# Recognition of a bacterial acyl carrier protein by an antibody Fv

The target is a bacterial acyl carrier protein: MPVTQQYIDEIREIVAEALEIEPEEMTETSSFVDDHDGDSLRAIEILARLEKRYGVEIPQSELPKMGNLRAVYDVVAERANWDS

The starting Fv, numbered sequentially along each chain, is: VH: EVQLVESGAEVKKPGASVKVSCKASGYTDPDGFMHWVRQAPGQRLEWMGWIIFSDGASKYSQKFQDRVTITRDTSASTAYMELSSLRSEDTAIYYCARLSWVRGKGSPSPHYLYLHYWGQGTLVTVSS VL: QSALTQPASVSGSPGQSITISCTGTSSDSRRISLLSWFQQHPGKAPKLMLYDVPGRPSGVSSRFSGSKSGNTASLTISGLQAEDEADYYCSSSDMGMVEVFGGGTKLTVL

Predicted structure:
Amino acid sequence: MPVTQQYIDEIREIVAEALEIEPEEMTETSSFVDDHDGDSLRAIEILARLEKRYGVEIPQSELPKMGNLRAVYDVVAERANWDS
Amino acid sequence: EVQLVESGAEVKKPGASVKVSCKASGYTDPDGFMHWVRQAPGQRLEWMGWIIFSDGASKYSQKFQDRVTITRDTSASTAYMELSSLRSEDTAIYYCARLSWVRGKGSPSPHYLYLHYWGQGTLVTVSS
Amino acid sequence: QSALTQPASVSGSPGQSITISCTGTSSDSRRISLLSWFQQHPGKAPKLMLYDVPGRPSGVSSRFSGSKSGNTASLTISGLQAEDEADYYCSSSDMGMVEVFGGGTKLTVL
């Protein structure tokens, strides 16, 4: 399995748990706000779990960029300096 | 302690623009959100939009997106809200507000604090 | 959350408990998300009383409590006092930090 897909799958699990949905309900492009009832508290929980899991800092100012799974991956990858 | 101080009351004619300022003191989190919320007499609070000080990114309510511009001056710790093409229905008190979550540190269990700071409000009166 | 519905007014006597409801009306909401409650006295800026259950800011009396079930949240004020007479607003905040406010409820203390 490609390293990128492994990270996307890990992030999917983290986000799904915080949103209280099954991972299978989420696609790479489904909207956390419009499709999954994402609120600002769940957003902060997601940031905290990602920071802990990957050893990065993600300020709240990144939240507007993190509206779906692919976008979350992109933010985390940039902050963690992952090669694509 | 965070304090938000807004500019003084304004009286405008229909068709004009107004620019309200909001100076923040006592905090330095440039990644936080500064919101603008208005309240017409006897009406509900209406969210207008937010801006992030660090990069200037903003988001507007669909209702106001064609007429509102929110900007900031990071060196002055000041946000601005400009509303154009004023109508009598725009008569309202305009608030700036810092509404954000922070993580509590050193807690035995995760907890999040919802910080709230509001300006004193700026009355904008639009009359012919 | 596209709209939040509150009763226009509620009233109570000193010492009683009262409850103010807030109901979500989003097109696909099966439950209400994060909800905050603000108190507003005339001529003053809103004051946060509760955020999510059980969040209560420092300095807010334990007489103020919240609950939620399905797409409805409730603010309960016990031991009602004259100073509690004010307007009360629920609000929600999505992951994009977009805020929606309810229409407000005027609480009268008789």

All structures and binding changes described here are computed predictions, not measurements.

## The heavy-chain loops and the light-chain rim

Trial 1 pairs heavy-chain p.Ile52Gln with light-chain p.Asp28Tyr, and predicted binding is greatly weakened relative to the running best, here the starting design. Heavy-chain Ile52 originally rests against target Ser61, while light-chain Asp28 grazes target Asp37. The variant cannot be placed reliably, so the effects of the polar amide and the bulky ring remain unresolved.

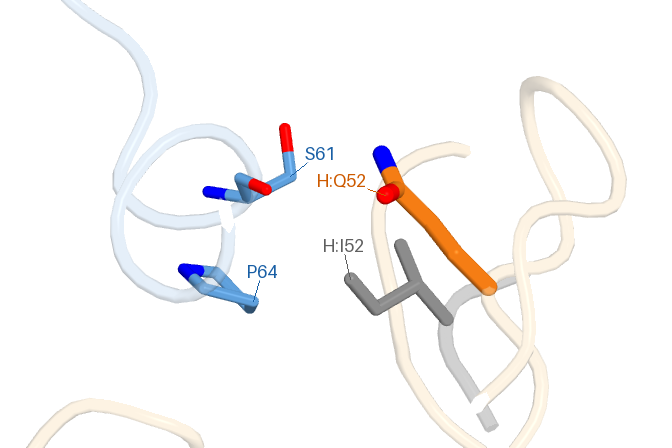
Heavy-chain p.Ile52Gln is shown near target Ser61 and Pro64, with the old side chain gray, the new one orange and target residues blue. In every panel, a dashed line is a polar contact in that particular model; the description keeps to bonds found in a majority of the models.

Trial 2 combines heavy-chain p.Asp31Glu, p.Phe33Leu and p.Tyr112Gln with light-chain p.Ser93Gly, and the predicted effect is strongly unfavorable. Beforehand, heavy-chain Asp31 and light-chain Ser93 hydrogen-bond to target Ser61 and Ser40, respectively. Heavy-chain Phe33 covers target Gln60 and Pro64, and heavy-chain Tyr112 covers target Leu41, Ile44 and Glu45. No dependable pose emerges, perhaps because so many supports change together.

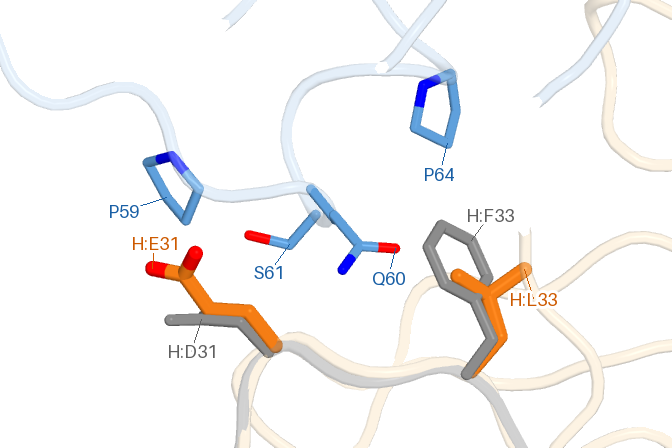
Heavy-chain p.Asp31Glu and p.Phe33Leu are overlaid on the earlier pose beside target Pro59, Gln60, Ser61 and Pro64.

Trial 3 introduces heavy-chain p.His111Ile and light-chain p.Ser33Asp, and the variant ranks below the running best for predicted binding. Heavy-chain position 111 has no stable contact in either form. Light-chain Asp33 gains a salt bridge to target Arg42, while heavy-chain Arg103 leaves target Ala48. These contacts do not clearly explain the decline.

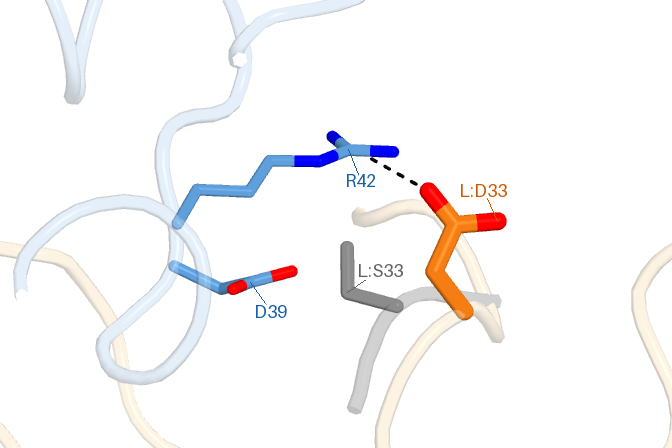
Light-chain p.Ser33Asp is shown in the new pose with target Asp39 and Arg42.

In trial 4, heavy-chain p.Trp101Tyr and p.Arg103Ile bring a large decrease in computed binding. The tryptophan lies against target Ser40, Leu41 and Ile44, with hydrogen bonds to Ser40 and, through its backbone, Gln60. The arginine rests on target Ala48 and pairs with Glu51. Neither replacement keeps a steady contact, suggesting that the smaller ring and the uncharged branch cannot supply the same reach and chemistry.

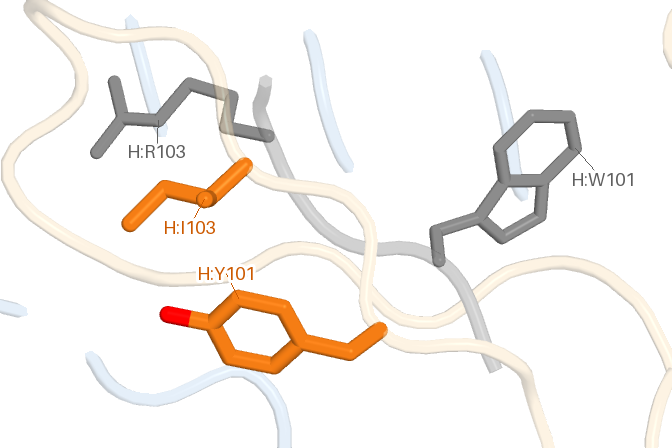
Heavy-chain p.Trp101Tyr and p.Arg103Ile are shown with the old binder overlaid on the new pose.

## The surface around target Ser40 and Ile44

In trial 5, the binder carrying heavy-chain p.His111Ile and light-chain p.Ser93Met is predicted to outperform the running best. The pose shifts, and heavy-chain Ile111 meets target Ile44 and Leu47, a natural match of aliphatic surfaces. Light-chain Met93 holds target Ser40 through a backbone hydrogen bond. Heavy-chain Trp101 trades target Ser40 for Leu47, and heavy-chain Asp29 bonds to target Gln60. The same isoleucine finds no partner in trial 3, so its value probably depends on the pose. Both replacements are carried forward.

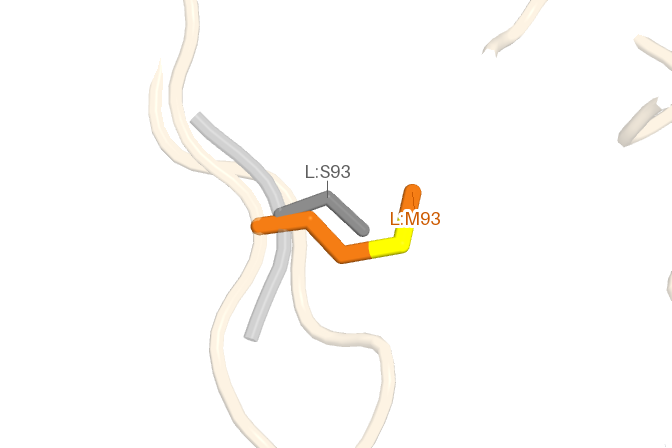
Light-chain p.Ser93Met is shown with the old binder overlaid on the new pose.

After light-chain p.Leu34Asp and p.Met93Ser in trial 6, modelled binding deteriorates sharply. Light-chain Leu34 sits against target Ser40 and Leu41. The aspartate adds hydrogen bonds to Ser40 but brings its negative charge close to target Asp39. The restored serine keeps a backbone bond to target Ser40, yet the pose moves and heavy-chain Trp101 loses its packing against target Leu47 and Gln60. Repulsion, loss of nonpolar bulk or both may be responsible.

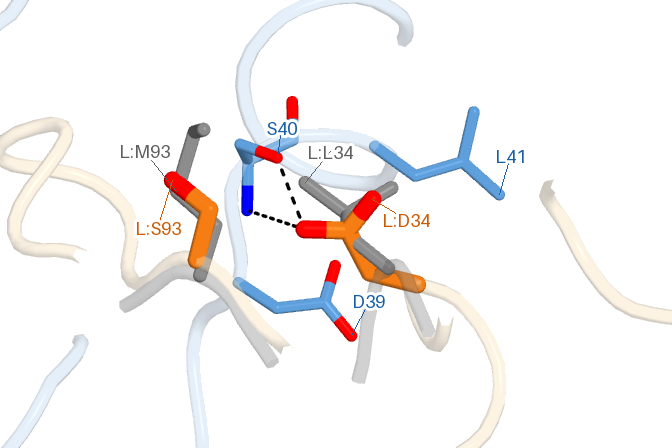
Light-chain p.Leu34Asp and p.Met93Ser appear in the new pose with target Asp39, Ser40 and Leu41.

Trial 7 makes heavy-chain p.Asp29Ser and light-chain p.Asp94Tyr, and predicted binding is much weakened. Heavy-chain Asp29 supplies a hydrogen bond to target Gln60, whereas light-chain Asp94 only brushes target Ser40. Serine may be too short or tyrosine too large, but there is no trustworthy pose in which to check.

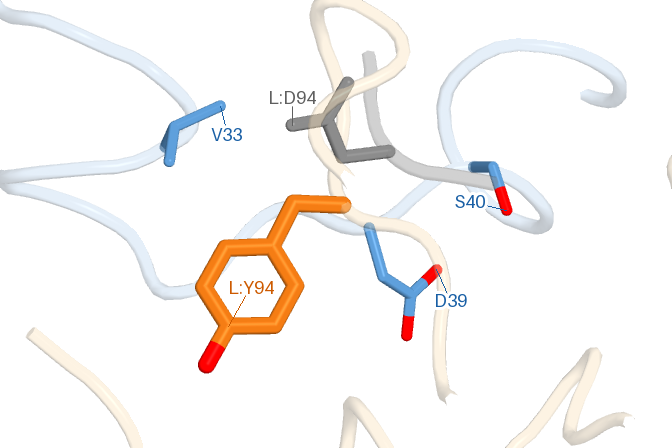
Light-chain p.Asp94Tyr is shown with target Val33, Asp39 and Ser40.

Trial 8, heavy-chain p.Phe33Tyr with light-chain p.Arg31Tyr, is highly unfavorable for predicted binding. Light-chain Arg31 lies near target Arg42, so removing its charge might seem helpful. Heavy-chain Phe33, however, fits against target Gln60, Ser61 and Pro64, where an added hydroxyl may be hard to accommodate. The variant's placement is too uncertain to separate the two effects.

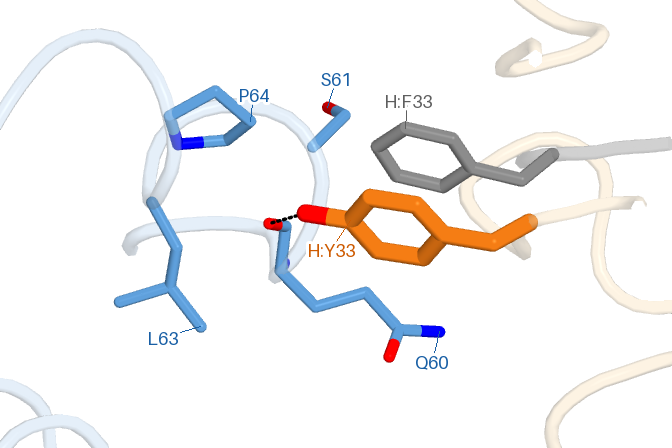
Heavy-chain p.Phe33Tyr is shown with target Gln60, Ser61, Leu63 and Pro64.

## The third heavy-chain loop and the first light-chain loop

Trial 9 joins heavy-chain p.Pro108Ser to light-chain p.Met93Gly and ranks far below the running best for computed binding. Heavy-chain Pro108 nestles against target Ala48, Arg49 and Lys52, contacts that serine does not keep. The glycine still bonds to the backbone of target Ser40, but the pose shifts and heavy-chain Trp101 leaves target Leu47. Both replacements allow more backbone freedom, which may loosen the loops.

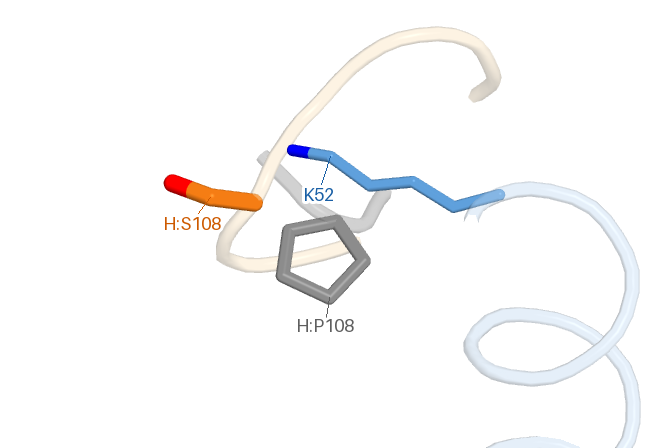
Heavy-chain p.Pro108Ser appears in the new pose beside target Lys52.

For trial 10, heavy-chain p.Ile111Val with light-chain p.Ser29Tyr, p.Arg30Val and p.Asp94Ile, the predicted change in binding is a steep decrease. In the running best, light-chain Arg30 touches target Val33, bonds to its backbone and forms a salt bridge with target Asp34. A valine side chain can make neither polar interaction. The heavy-chain replacement trims the group facing target Ile44 and Leu47, while light-chain positions 29 and 94 have little or no contact to lose. Without a reliable pose, the cause stays open.

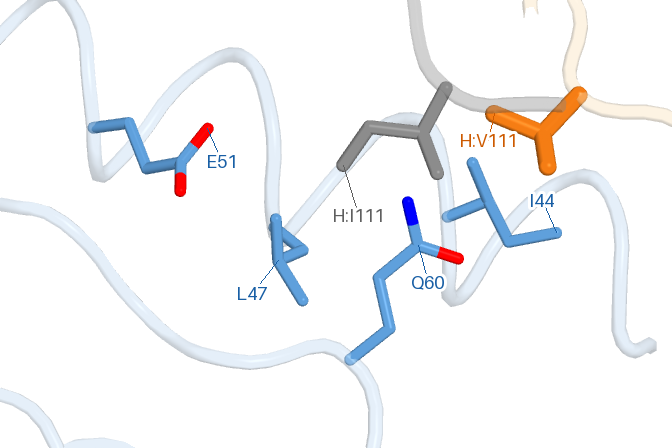
Heavy-chain p.Ile111Val is shown with target Ile44, Leu47, Glu51 and Gln60.

In trial 11, the binder carrying heavy-chain p.Ile111Thr and light-chain p.Arg30Ala is expected to underperform the running best by a wide margin. Neither new residue holds the target, and in the shifted pose heavy-chain Trp101 loses packing against target Leu47, Gln60 and Leu63. Giving up a hydrophobic contact and a salt bridge together plausibly accounts for the loss.

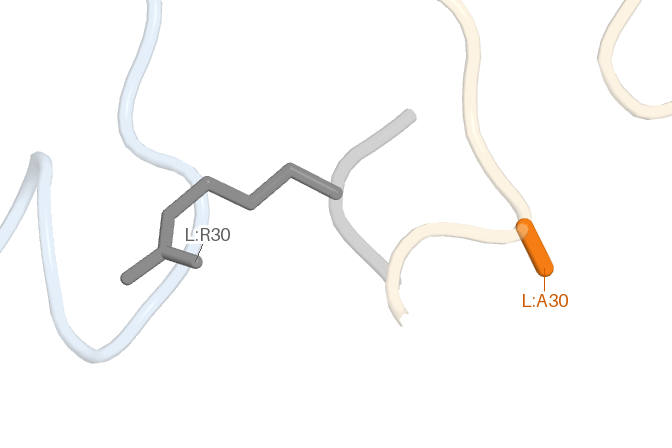
Light-chain p.Arg30Ala is shown with the old binder overlaid on the new pose.

After light-chain p.Ser33Asp, p.Leu34Ser, p.Gly55Lys and p.Gly96Ala in trial 12, predicted binding improves. Light-chain Asp33 exchanges the serine's hydrogen bonds to target Ser40 and Leu41 for a salt bridge with Arg42, despite lying near target Asp39. Light-chain Ser34 settles against that same aspartate, while light-chain Lys55 and Ala96 merely skim target Leu41 and Val33, respectively.

The pose also moves, letting heavy-chain Asp31 hydrogen-bond to target Ser61 as heavy-chain Trp101 leaves target Leu47. Because the same salt bridge accompanies a decline in trial 3, any benefit probably depends on its surroundings, perhaps including the smaller neighboring residue. All four replacements are carried forward.

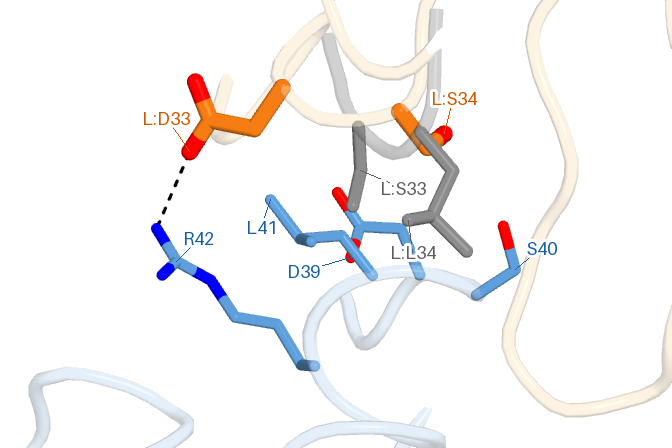
Light-chain p.Ser33Asp and p.Leu34Ser appear in the new pose with target Asp39, Ser40, Leu41 and Arg42.

## The aromatic contacts and their periphery

Trial 13 combines heavy-chain p.Phe33Leu and p.Arg103Ser with light-chain p.Ser29Asn and p.Asp94Tyr, and modelled binding is severely weakened. The heavy-chain replacements remove the ring on target Pro64 and the charge paired with target Glu51. Light-chain Asp94 rests on target Val33 beforehand, and light-chain Ser29 has no stable partner. No convincing pose remains to show which change matters most.

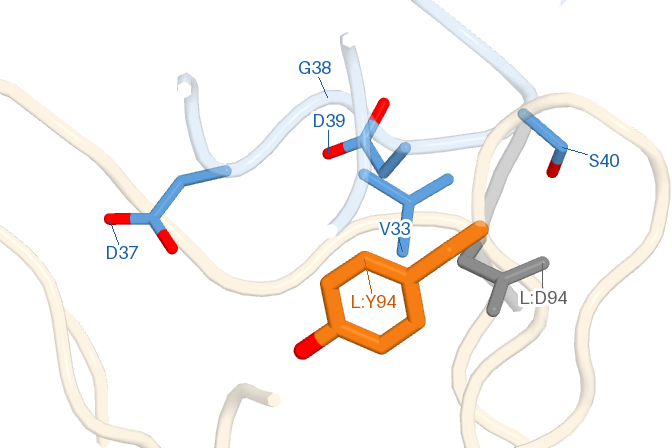
Light-chain p.Asp94Tyr is shown with target Val33, Asp37, Gly38, Asp39 and Ser40.

Trial 14, heavy-chain p.Trp101Leu with p.Leu113Val, has an unfavorable predicted effect. The tryptophan spans target Ser40 and Ile44 and bonds through its backbone to Gln60, whereas leucine only leans on Gln60. Heavy-chain position 113 has no steady contact either way. Reduced coverage is a plausible cause, although an indirect effect of the valine is also possible.

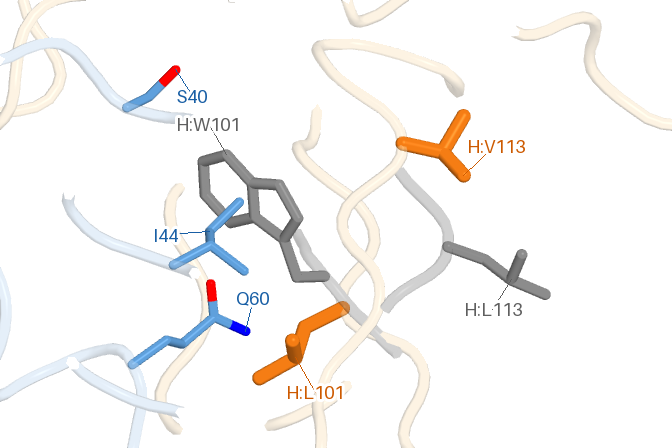
Heavy-chain p.Trp101Leu and p.Leu113Val are shown with target Ser40, Ile44 and Gln60.

Set against the running best, trial 15, heavy-chain p.Ser109Ile with light-chain p.Asp28Asn, ranks lower for predicted binding. Heavy-chain position 109 stays without a stable partner, and light-chain position 28 loses a glancing contact with target Asp37. Elsewhere, light-chain Arg30 loses its bond to the backbone of target Leu19, while heavy-chain Arg103 gains a salt bridge with target Glu57. These mixed changes offer no clear explanation.

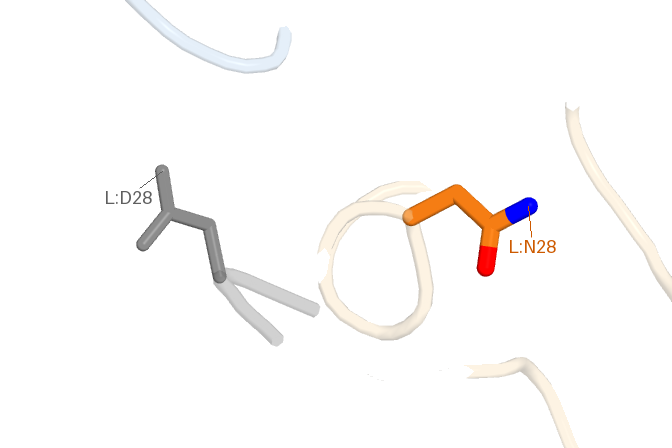
Light-chain p.Asp28Asn is shown with the old binder overlaid on the new pose.

For trial 16, heavy-chain p.Ser54Val, p.Trp101Leu and p.Tyr112Gly with light-chain p.Asp94Asn, computed binding shows essentially no change. Heavy-chain Leu101 again touches only target Gln60, and heavy-chain Gly112 gives up the tyrosine's hydrogen bond to target Glu51 and most of its contact with Ile44. The other two positions keep their partners. New packing may compensate, as heavy-chain Phe33, Ile52 and Pro110 meet target Gln60, Pro64 and Leu47, respectively. The running best is retained.

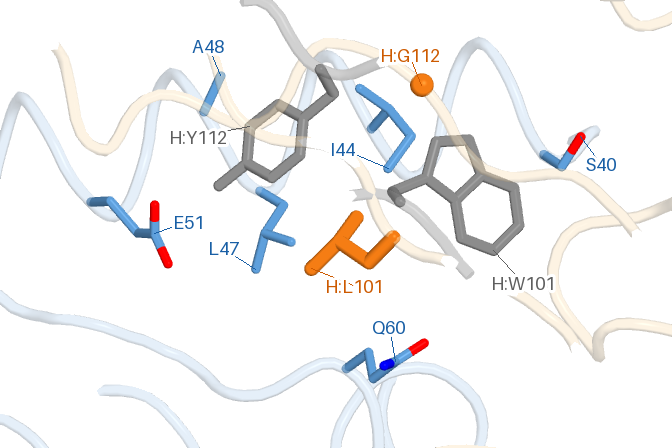
Heavy-chain p.Trp101Leu and p.Tyr112Gly are shown with target Ser40, Ile44, Leu47, Ala48, Glu51 and Gln60.

In trial 17, the binder carrying just heavy-chain p.Tyr112Gly and light-chain p.Asp94Asn is predicted to underperform the running best. The asparagine stays on target Val33, but the glycine scarcely reaches target Ile44. Heavy-chain Asp31 and Trp101 also lose backbone bonds to target Ser61 and Gln60. Comparison with trial 16 suggests that heavy-chain p.Ser54Val and p.Trp101Leu together offset this pair's cost, even though the leucine accompanies a decline in trial 14.

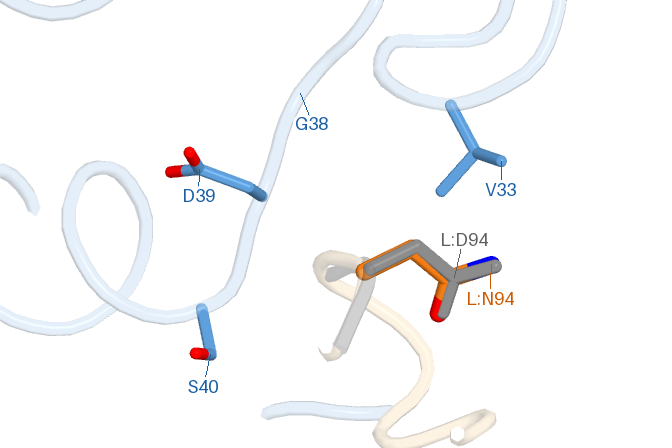
Light-chain p.Asp94Asn is shown with target Val33, Gly38, Asp39 and Ser40.

## The interface as a whole

The overall best is the design from trial 12, whose predicted binding is far better than that of the start and whose interface is modelled with confidence. It carries heavy-chain p.His111Ile and light-chain p.Ser33Asp, p.Leu34Ser, p.Gly55Lys, p.Ser93Met and p.Gly96Ala.

Its sequence is: VH: EVQLVESGAEVKKPGASVKVSCKASGYTDPDGFMHWVRQAPGQRLEWMGWIIFSDGASKYSQKFQDRVTITRDTSASTAYMELSSLRSEDTAIYYCARLSWVRGKGSPSPIYLYLHYWGQGTLVTVSS VL: QSALTQPASVSGSPGQSITISCTGTSSDSRRIDSLSWFQQHPGKAPKLMLYDVPKRPSGVSSRFSGSKSGNTASLTISGLQAEDEADYYCSSMDMAMVEVFGGGTKLTVL

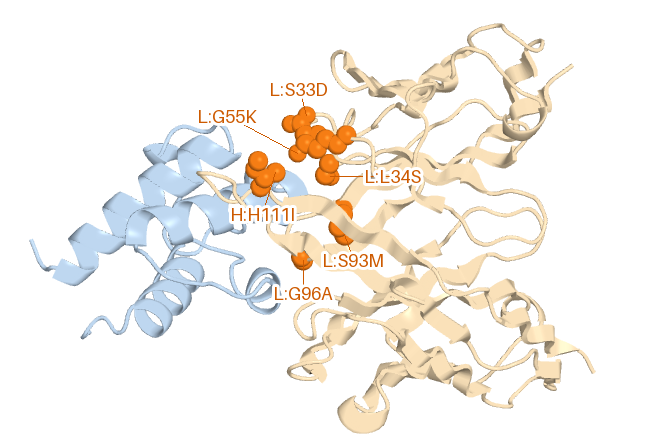
The final complex shows the target in pale blue and the binder in pale orange, with side chains that differ from the start as orange spheres.

Around target Gly38 to Ala43, the predictions favor flexible nonpolar side chains combined with backbone hydrogen bonds. Light-chain Met93 and Met97 rest on target Ser40, while light-chain Met95 reaches target Phe32 and Ala43 and bonds to Gly38. Nearby, they favor an acid at light-chain position 33 for target Arg42, in combination with a small neutral residue at light-chain position 34 beside target Asp39.

On the heavy chain, they favor aromatic Trp101 and Tyr112 over target Ile44, and a positive Arg103 opposite target Glu51. Heavy-chain Phe33 and Trp50 lay rings on target Pro64, and heavy-chain Asp29 and Asp31 offer hydrogen bonds to target Gln60 and Ser61.

The predictions disfavor variants that replace heavy-chain Phe33 or Arg103, shrink heavy-chain Ile111, put an acid at light-chain position 34, or put tyrosine or isoleucine at light-chain position 94. Every trial changes several residues, so these preferences describe combinations, and each replacement needs judging alongside its neighbors.